The target was XisI, a bacterial protein, or possibly one domain of it. The binder was an antibody Fv made of a heavy-chain (HC) and a light-chain (LC) variable domain.

Target sequence: METQAIIDCDTLPALSFAYRDRYLLLHTGWRGNRRTHGCSLHLDIINGKIWIQHDGTEVGIATQLLEMGVPKDDIVLAFHSPYMRQFTEFATH

Starting Fv: VH: EVQLVESGGGLVKPGGSLKLSCTASGFTEGFYHQSWVRQTPEKRLEWVAFIISFFDRPYYPDTVKGRFTISRDNAENTLYLQMSSLKSEDTAIYYCARRVLLGKAYWGLGTTLTVSS VL: DIQMTQSPSSLSASLGGRVTITCKASQDVGYGPAWYQHKPGKGPRLLIHYRGRLSPGIPSRFSGSGSGRDYSFSISNLEPEDVATYYCLQYVPRRSFGAGTKLELK

This is the structural model for those sequences.
């Protein structure tokens, strides 16, 4: 598989991976001699809804989906426990 | 160069049907929002339909639900809007748009639909 | 459905000046509207995201503010390319555009 790493630390282009119902936005690079690697965004499509498993974005992905027109009932804040989802404005499942 | 080009507009009688196309070039794979937005003769903007990649669930406002169908052909990089049971209030300039999640939005130049008896 | 009342319907202002356009929602919307610019022969252009956030590449002379039901959009240091029609967009519970404000230069 062709590497997408360019040279520099946190300035490497974000890499997206999508397979079936999973979407991941990854970052990878170097800060000096220190390896950086992680998941910036993880969305799953489960039972016709968008499950936000991880949101490392500053802008907040749920609100961007709302702005794009996705109804609250089609969004699950999956980074909250099932119990805590009851206290949000979004779908619990 | 990123481009969106709409086509398929024209003159149709009430009750008729028409299919719009929007061909994209210069885009890469990703999580994206594709949509149709129209501008009425009164210069109002109205969203008409959208779909999100991987999700493949279309969304419509009540004004067009049941009459319009958004679809896409990824091999041809083309977004469609199938319109049926057209009414005079559907007369508008129809724009397609594509926005990558966390990214920039791109728009076409529009194609005109006129519904007139 | 939430109604967005946009005012004024048209504005005339001088180069280098400042204009403000308002949108009032029929109910508290929580997130604030997005703001679009539309020029004839081109597609609409997103200027301001939710909560007054600038879209990438948009100059800081564009701004959005407000809370509750009352929101405003401002352009400072007006330039000739700012001649356009501007729309607010409410998106919760559903997407609904305001009626638009046509901006002209004196």
């Amino acid at each position: 598989m062709e590497t997408q790493a360019i040279i520099d630390c946190d300035t490497l282009p974000a890499l997206s991976f999508a397979y079936r119902d999973r979407y991941l936005l990854l970052h990878t690079g170097w800060r000096g001699n220190r390896r950086t690697h992680g998941c910036s965004l993880h969305l799953d499509i489960i039972n016709g809804k968008i499950w936000i498993q991880h949101d490392g974005t500053e802008v907040g992905i749920a609100t961007q989906l709302l702005e794009m027109g996705v109804p609250k009932d089609d969004i699950v804040l999956a980074f909250h426990s099932p119990y805590m989802r009851q206290f949000t404005e979004f779908a619990t499942h | 160069e990123v481009q969106l080009v709409e086509s398929g507009g024209g003159l149709v009688k009430p009750g008729g049907s028409l299919k719009l196309s929007c061909t994209a070039s210069g885009f890469t794979e990703g999580f994206y929002h594709q949509s149709w937005v129209r501008q009425t003769p009164e210069k109002r903007l109205e969203w008409v339909a959208f779909i999100i990649s991987f999700f493949d669930r279309p969304y419509y406002p009540d004004t067009v639900k049941g009459r319009f169908t958004i679809s896409r052909d990824n091999a041809e990089n083309t977004l469609y809007l199938q319109m049926s049971s057209l009414k005079s209030e559907d007369t508008a300039i129809y724009y397609c748009a594509r926005r990558v999640l966390l990214g920039k939005a791109y728009w076409g130049l529009g194609t005109t639909l006129t519904v007139s008896s | 459905d939430i109604q967005m009342t946009q005012s004024p319907s048209s504005l005339s202002a001088s180069l280098g000046g400042r204009v403000t356009i308002t949108c009032k929602a029929s109910q508290d919307v929580g997130y604030g509207p997005a703001w679009y610019q539309h020029k004839p022969g081109k597609g609409p252009r997103l200027l301001i995201h939710y909560r007054g956030r600038l879209s990438p590449g948009i100059p800081s002379r564009f701004s959005g503010s407000g809370s509750g039901r009352d929101y405003s959009f401002s352009i400072s240091n007006l330039e000739p390319e700012d001649v356009a029609t501007y729309y607010c967009l409410q998106y919760v519970p559903r997407r609904s555009f305001g009626a638009g404000t046509k901006l002209e230069l004196k």

The site centred on a helical stretch from I61 to M68, in which nonpolar side chains mixed with the polar T63 and Q64 and the acidic E67. Strands contributed a hydrophobic patch that included Y23, L43, I45 and I50, while loops supplied G69, V70, P71 and two more acids, D74 and E89.

Binder residues carry the prefix HC or LC and are numbered sequentially along each chain; residues without a prefix belong to the target. All structures were computed, and every reported effect rested on a model's assessment of the interface rather than on measurement. Each round applied one or more swaps to the working design, the best Fv so far, and was judged against it.

## Round 1: CDR-H1 and CDR-L2

The starting Fv received HC F31M + LC Y50G, and the predicted outcome for binding was essentially no change. HC F31 had packed against Y23 and L43, whereas methionine only grazed that patch. Glycine at LC 50 kept a backbone hydrogen bond to E67 but gave up the tyrosine's packing on T63, Q64 and E67 and its hydrogen bond to the V59 backbone. The contacts did not explain why so much could be lost so cheaply. Neither swap was kept.

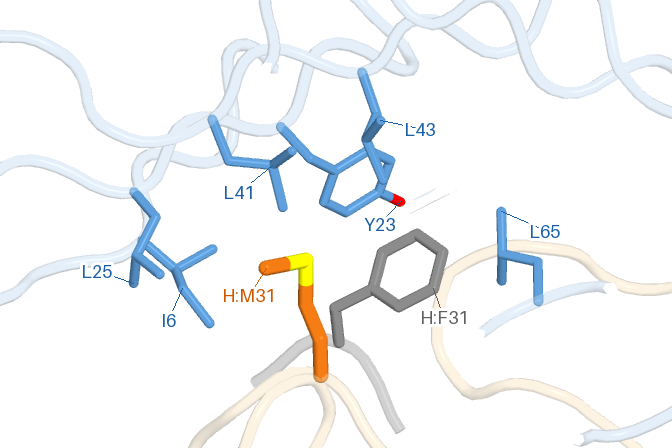
HC F31M near Y23, L25, L41 and L43, with the old side chain in gray, the new one in orange and target residues in blue. These views use one predicted model apiece and draw its polar contacts as dashes; a bond that most other predictions lack is treated as absent in the text.

## Round 2: CDR-H2

Under HC F54I, modelled binding was preserved. Phenylalanine had rested on A18 and Y23; isoleucine lay against Y23 and I45, and HC F31 gained a contact with L65. This edge of the hydrophobic patch apparently accepted a branched aliphatic group as readily as a ring. With no clear gain, the working design stayed as it was.

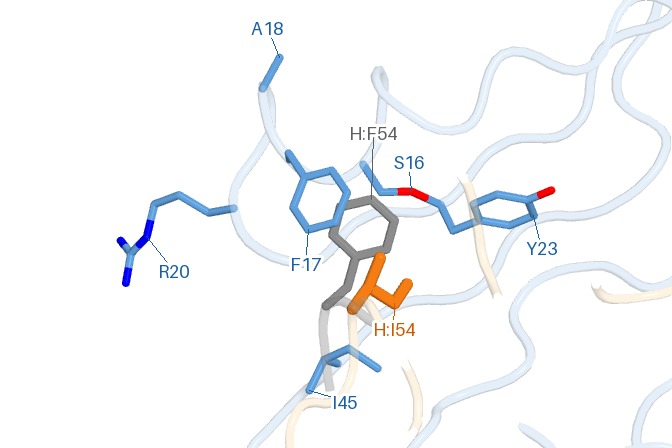
HC F54I with target residues A18, Y23 and I45.

## Round 3: CDR-L3

With LC V92I introduced, predicted affinity fell. Valine had packed against L66 on the helix, but isoleucine, despite its extra carbon, made only glancing contact. The fit at this spot seemed to depend on shape more than on added nonpolar surface, and valine was retained.

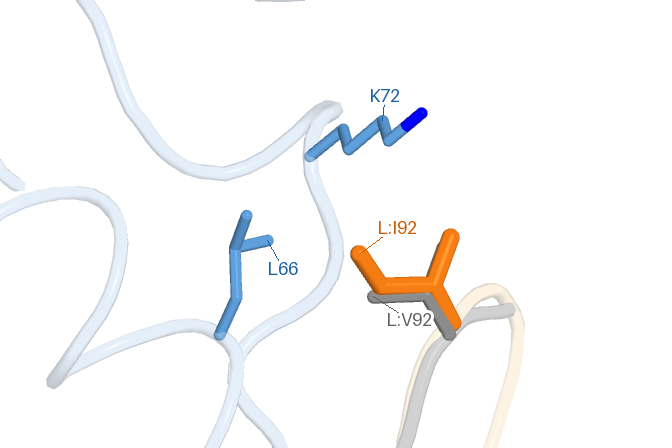
LC V92I with target residues L66 and K72.

## Round 4: CDR-H2

The swap was HC R57F, and the result was a decline in predicted binding. Arginine had formed a salt bridge with D74, while phenylalanine found no lasting partner. A neutral ring cannot compensate a carboxylate's charge, so the lost ion pair was the likely cause. The swap was discarded.

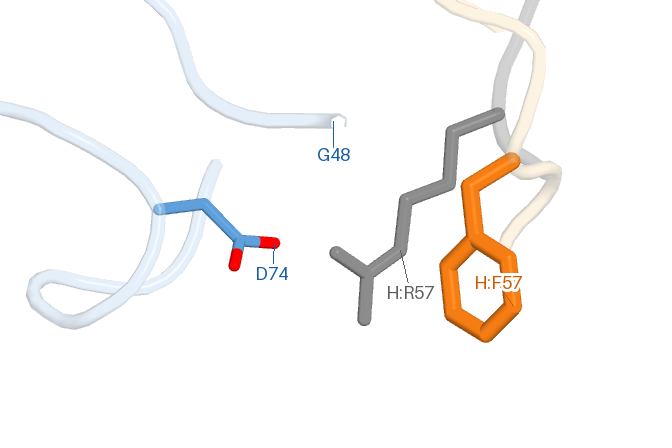
HC R57F with target residues G48 and D74.

## Round 5: CDR-L3

Binding under LC R95A was predicted to be impaired. The arginine had lain against M68 and G69 and donated a hydrogen bond to the M68 backbone. Alanine held no stable contact, and LC H49 also lost its packing on E67. Carbonyls at the end of a helix often lack partners, which may explain the value of a long, positively charged donor here. Arginine stayed.

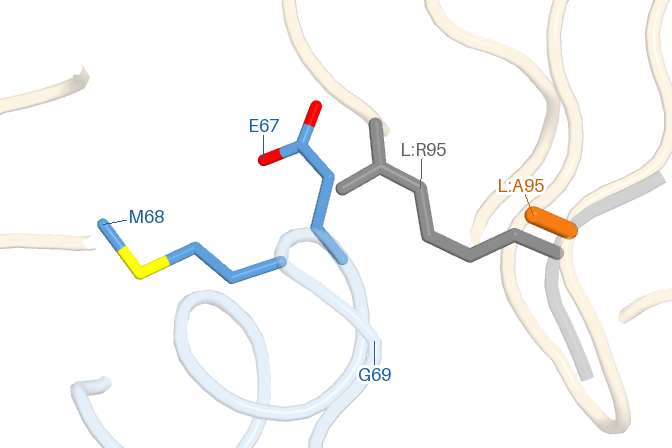
LC R95A beside target residues E67, M68 and G69.

## Round 6: CDR-L2 and CDR-L3

With LC Y50H + LC V92L in place, computed affinity dropped. Histidine packed against E67 and hydrogen-bonded to it, but lacked the tyrosine's contacts with V59, T63 and Q64. Leucine still met L66, as valine had. Glycine had surrendered those same tyrosine contacts in round 1 without a net penalty, so their loss was an uncertain explanation. Neither swap could be singled out, and neither was kept.

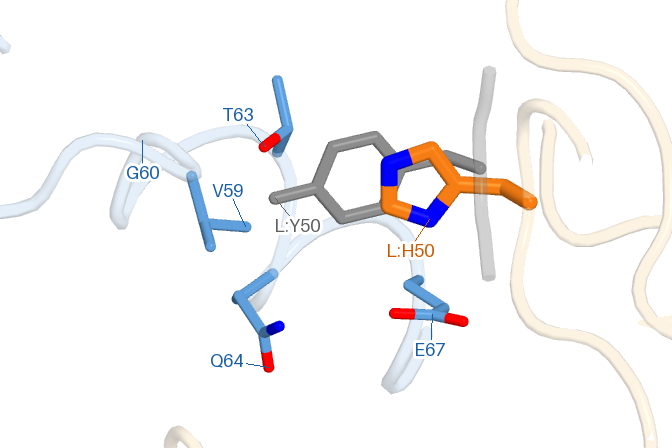
LC Y50H among target residues V59, T63, Q64 and E67.

## Round 7: CDR-L3

LC Y91S was made next, with no appreciable change in predicted binding. Tyrosine had packed against L66 and E67. Serine let go of L66 but stayed against E67 and formed a hydrogen bond to its backbone, while the Fv shifted on the target. The polar bond and the adjusted pose may have offset the missing ring. The working design kept its tyrosine.

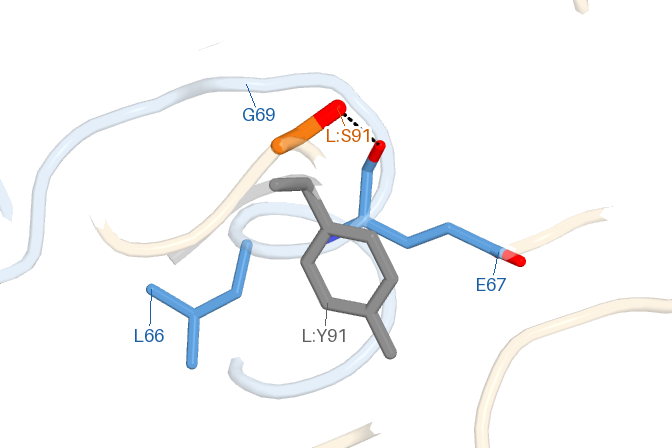
LC Y91S beside target residues L66, E67 and G69.

## Round 8: CDR-H2 and CDR-L3

Under HC F55W + LC V92K, modelled binding was impaired. Tryptophan kept the phenylalanine's contacts with I45, G48, K49 and I50 and added V70. Lysine traded the valine's packing on L66 for a salt bridge with E89, and the backbone hydrogen bond from LC Y50 to E67 disappeared. The new contacts apparently did not repay the losses. Weakened L66 packing recalled round 3, although the tryptophan could also have been responsible. Both swaps were dropped.

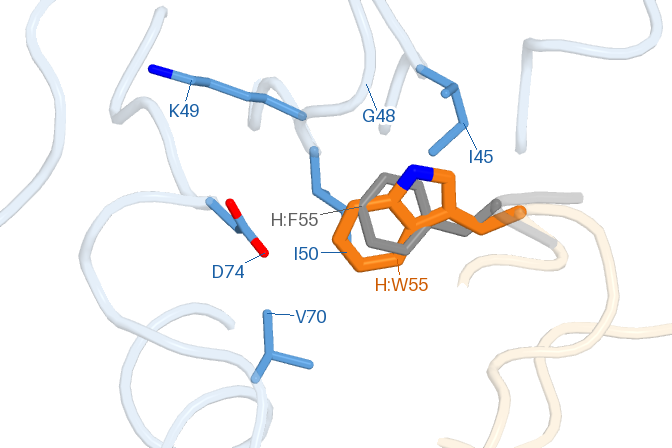
HC F55W among target residues I45, G48, K49, I50 and V70.

## Round 9: CDR-H1 and CDR-H3

With HC H33V + HC V100W introduced, predicted affinity rose. Valine at HC 33 kept the histidine's packing on M68 but not its hydrogen bond to that residue's backbone, and LC R95 lost its bond there too. At HC 100, where valine had made no stable contact, tryptophan merely brushed Q64 and M68.

Elsewhere, both HC F31 and HC L101 gained packing on L65. The benefit may therefore have been indirect, with the two loops seating their hydrophobic side chains better on the helix, though neither swap could be credited alone. Both entered the working design.

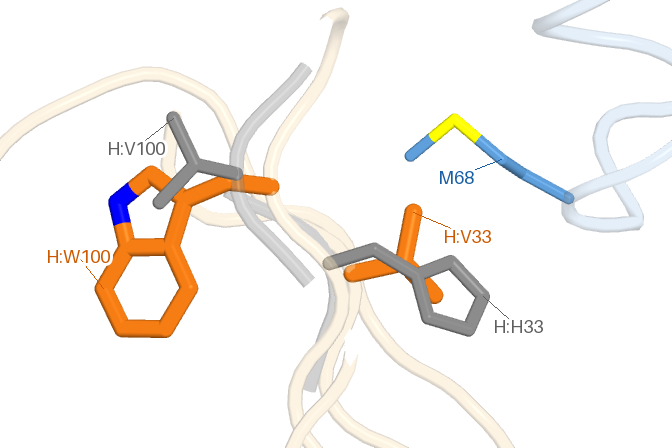
HC H33V + HC V100W with target residue M68.

## Round 10: CDR-H2

The new working design received HC F50W, and the predicted outcome was an improvement in binding. Tryptophan kept the phenylalanine's packing on G69 and added a hydrogen bond to its backbone. Glycine leaves the main chain accessible, which probably suited an indole, with its flat face and NH donor. HC I52 also gained packing on V70 and LC Y31 on E89, and LC R95 bonded to the E67 backbone, although HC Y59 lost its packing on D74. The swap was carried forward.

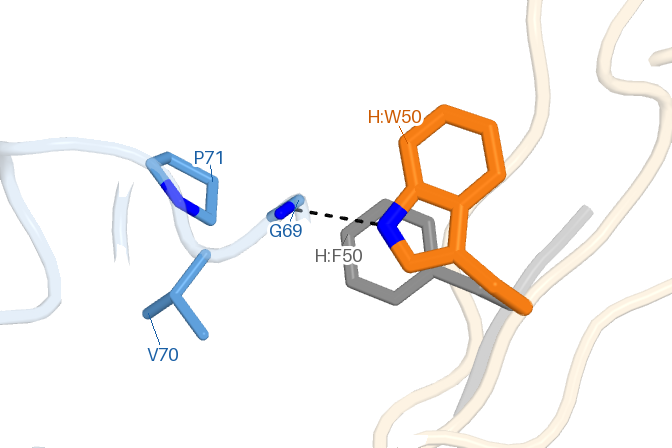
HC F50W beside target residues G69, V70 and P71.

## Round 11: CDR-H3

Binding under HC R99K + HC L101S was predicted to be severely impaired. Lysine preserved the arginine's salt bridge with E67 but not its contact with M68. Leucine had spanned I61, Q64, L65 and M68, whereas serine packed only on M68 and hydrogen-bonded to Q64. The pose shifted, and HC L102 came away from T57 and I61. Loss of nonpolar cover on the helix was a plausible cause, but this round could not separate the two swaps. Both were rejected.

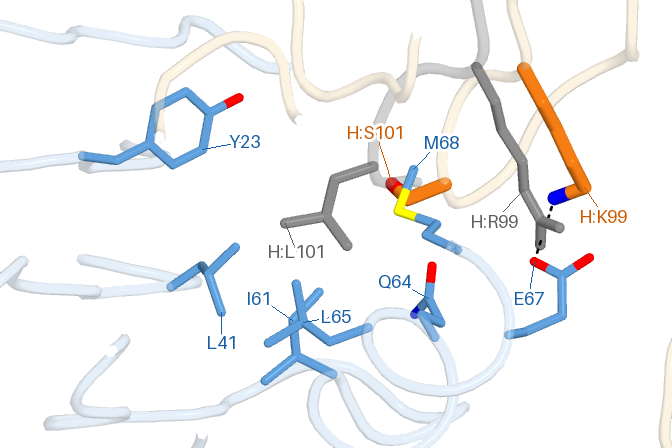
HC R99K + HC L101S with target residues I61, Q64, L65, E67 and M68.

## Round 12: CDR-H1

With HC F31M introduced on its own, computed affinity fell. The phenylalanine by now contacted Y23, L43, I50 and L65, and methionine held only Y23 and L43. The same swap had been tolerated in round 1, but alongside LC Y50G and before the ring had engaged I50 and L65. There may simply have been more to lose in this background. Phenylalanine was retained.

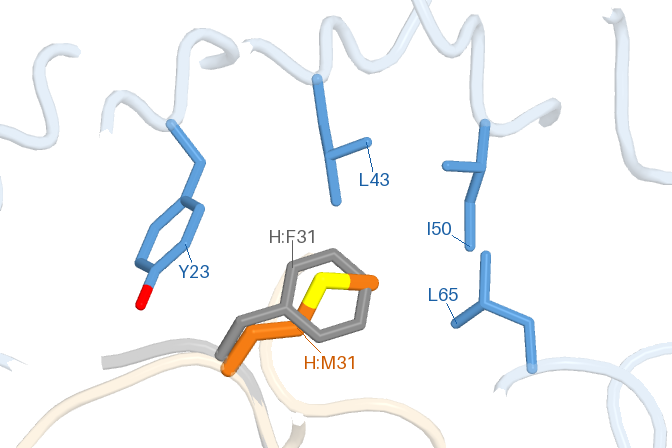
HC F31M among target residues Y23, L43, I50 and L65.

## Round 13: CDR-H3

The swap was HC L102P, and it brought a decline in predicted binding. Leucine had packed against T57 and I61 while its backbone hydrogen-bonded to Q64. Proline did neither and touched L25 instead, and HC F55 lost contact with I50. Proline has no backbone NH and restricts loop geometry, either of which could have compounded the lost packing. It was not adopted.

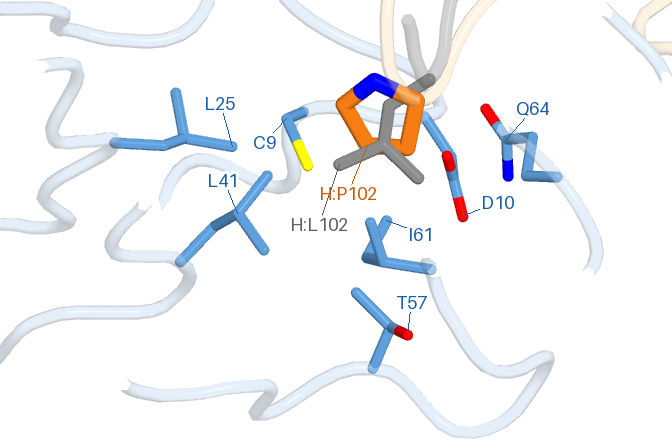
HC L102P with target residues L25, T57, I61 and Q64.

## Round 14: CDR-H3 and CDR-L3

Under HC W100A + LC Y91V, modelled binding was greatly impaired. Alanine lost the tryptophan's light touch on Q64 and M68, and valine only skimmed L66, E67 and G69, in place of the tyrosine's firm packing on L66 and E67. HC L101 also lost Q64 and L65, and HC F31 lost I50. These secondary losses fitted the idea that HC W100 braced its neighbours, although the LC swap might have contributed. The working design was left unchanged.

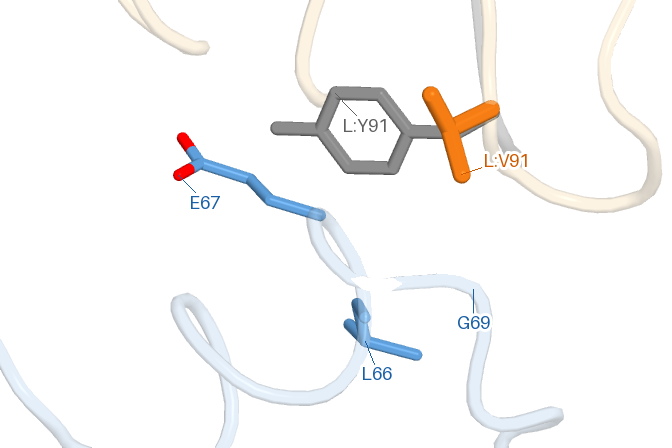
LC Y91V beside target residues L66, E67 and G69.

## Round 15: CDR-H3

With HC L101N in place, predicted affinity fell sharply. Like serine in round 11, asparagine hydrogen-bonded to Q64 and stayed against M68 but abandoned I61 and L65, and HC L102 again lost T57 and I61. This time the swap stood alone. Since asparagine is close to leucine in size, the result suggested that this face of the helix needed a nonpolar partner, for which a hydrogen bond was poor compensation. Leucine stayed.

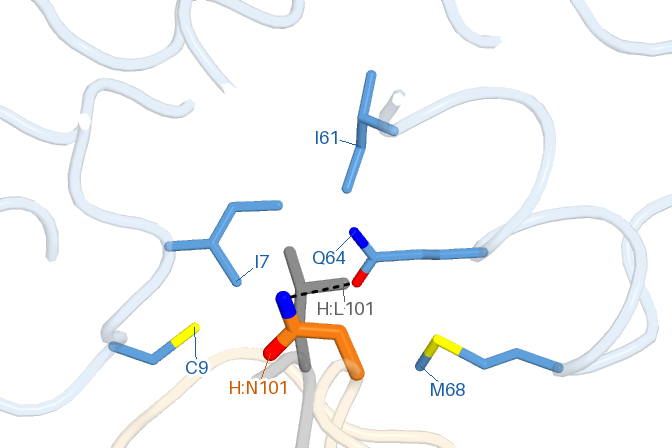
HC L101N near target residues I61, Q64 and M68, with the old binder laid onto the new pose.

## Round 16: CDR-H1 and CDR-L3

The working design received HC F31W + LC R95D, and the outcome was a steep decline in predicted binding. The Fv could not be placed reliably on the target, so no new contacts could be read. HC F31 had sat against Y23, L43, I50 and L65, where tryptophan might have been too bulky. LC R95 had touched G69 and bonded to the E67 backbone; aspartate could not donate that bond and would bring negative charge near an acid. Both explanations remained conjecture, and the pair was discarded.

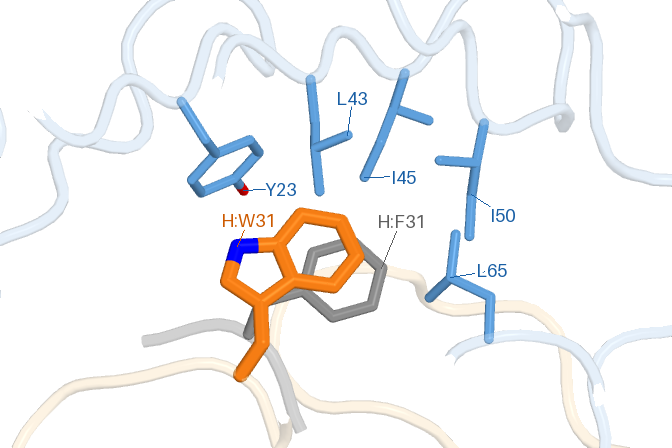
HC F31W with target residues Y23, L43, I45, I50 and L65.

## Round 17: CDR-H3

Binding under HC L102Y was predicted to be impaired. Tyrosine kept the leucine's contact with T57 but lost I61 and the backbone hydrogen bond to Q64. Packing also lapsed between HC L101 and L65, HC F31 and I50, and HC F54 and Y23. Proline had forfeited the same I61 and Q64 contacts, suggesting that leucine's shape held the loop against the helix in a way neither ring could. The swap was not kept.

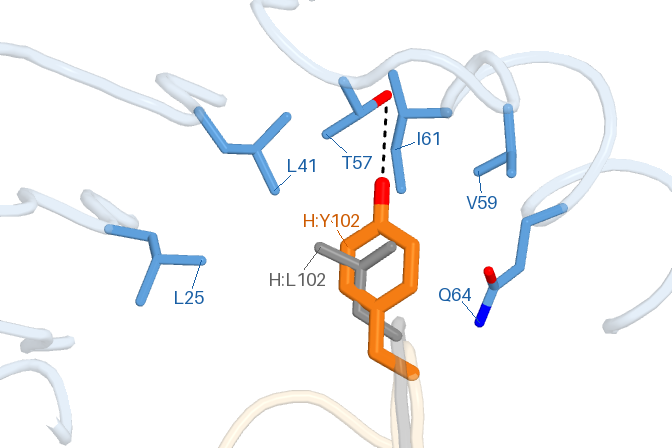
HC L102Y among target residues T57, V59, I61 and Q64.

## The resulting design

The best design was the one from round 10, carrying HC H33V + HC F50W + HC V100W with an unchanged LC. It was predicted to bind far better than the starting Fv, and its interface was modelled with confidence.

Final Fv: VH: EVQLVESGGGLVKPGGSLKLSCTASGFTEGFYVQSWVRQTPEKRLEWVAWIISFFDRPYYPDTVKGRFTISRDNAENTLYLQMSSLKSEDTAIYYCARRWLLGKAYWGLGTTLTVSS VL: DIQMTQSPSSLSASLGGRVTITCKASQDVGYGPAWYQHKPGKGPRLLIHYRGRLSPGIPSRFSGSGSGRDYSFSISNLEPEDVATYYCLQYVPRRSFGAGTKLELK

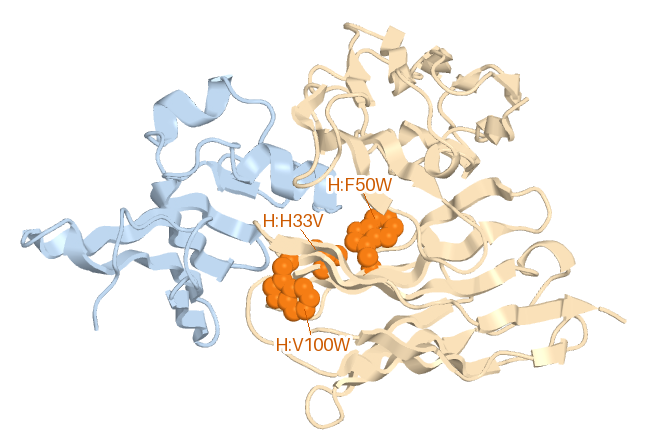
The final complex, with the target in pale blue, the binder in pale orange and the side chains that differ from the start as orange spheres.

Above all, the predictions favored nonpolar cover for the helix and the neighbouring strands. That meant leucine at HC 101 across I61, L65 and M68, leucine at HC 102 on T57 and I61, and phenylalanine at HC 31 linking the strand patch to L65. Valine at HC 33 and tryptophan at HC 100 were favored as a pair, perhaps as support for this cluster.

Around that core, they favored side chains matched to the target's acids and exposed backbone: tryptophan at HC 50 for G69, arginine at HC 57 for D74, and arginine at LC 95 for the end of the helix. HC R99 paired with E67 but was never varied alone. Compact valine suited LC 92, against L66, while HC 54 tolerated isoleucine and LC 91 serine, at least in the starting Fv.

The predictions argued against polar residues at HC 101, proline or tyrosine at HC 102, larger side chains at LC 92, and removal of the arginines at HC 57 and LC 95. A new hydrogen bond was favored where the existing packing survived, as at HC 50, and brought no gain where it replaced hydrophobic contact with the helix.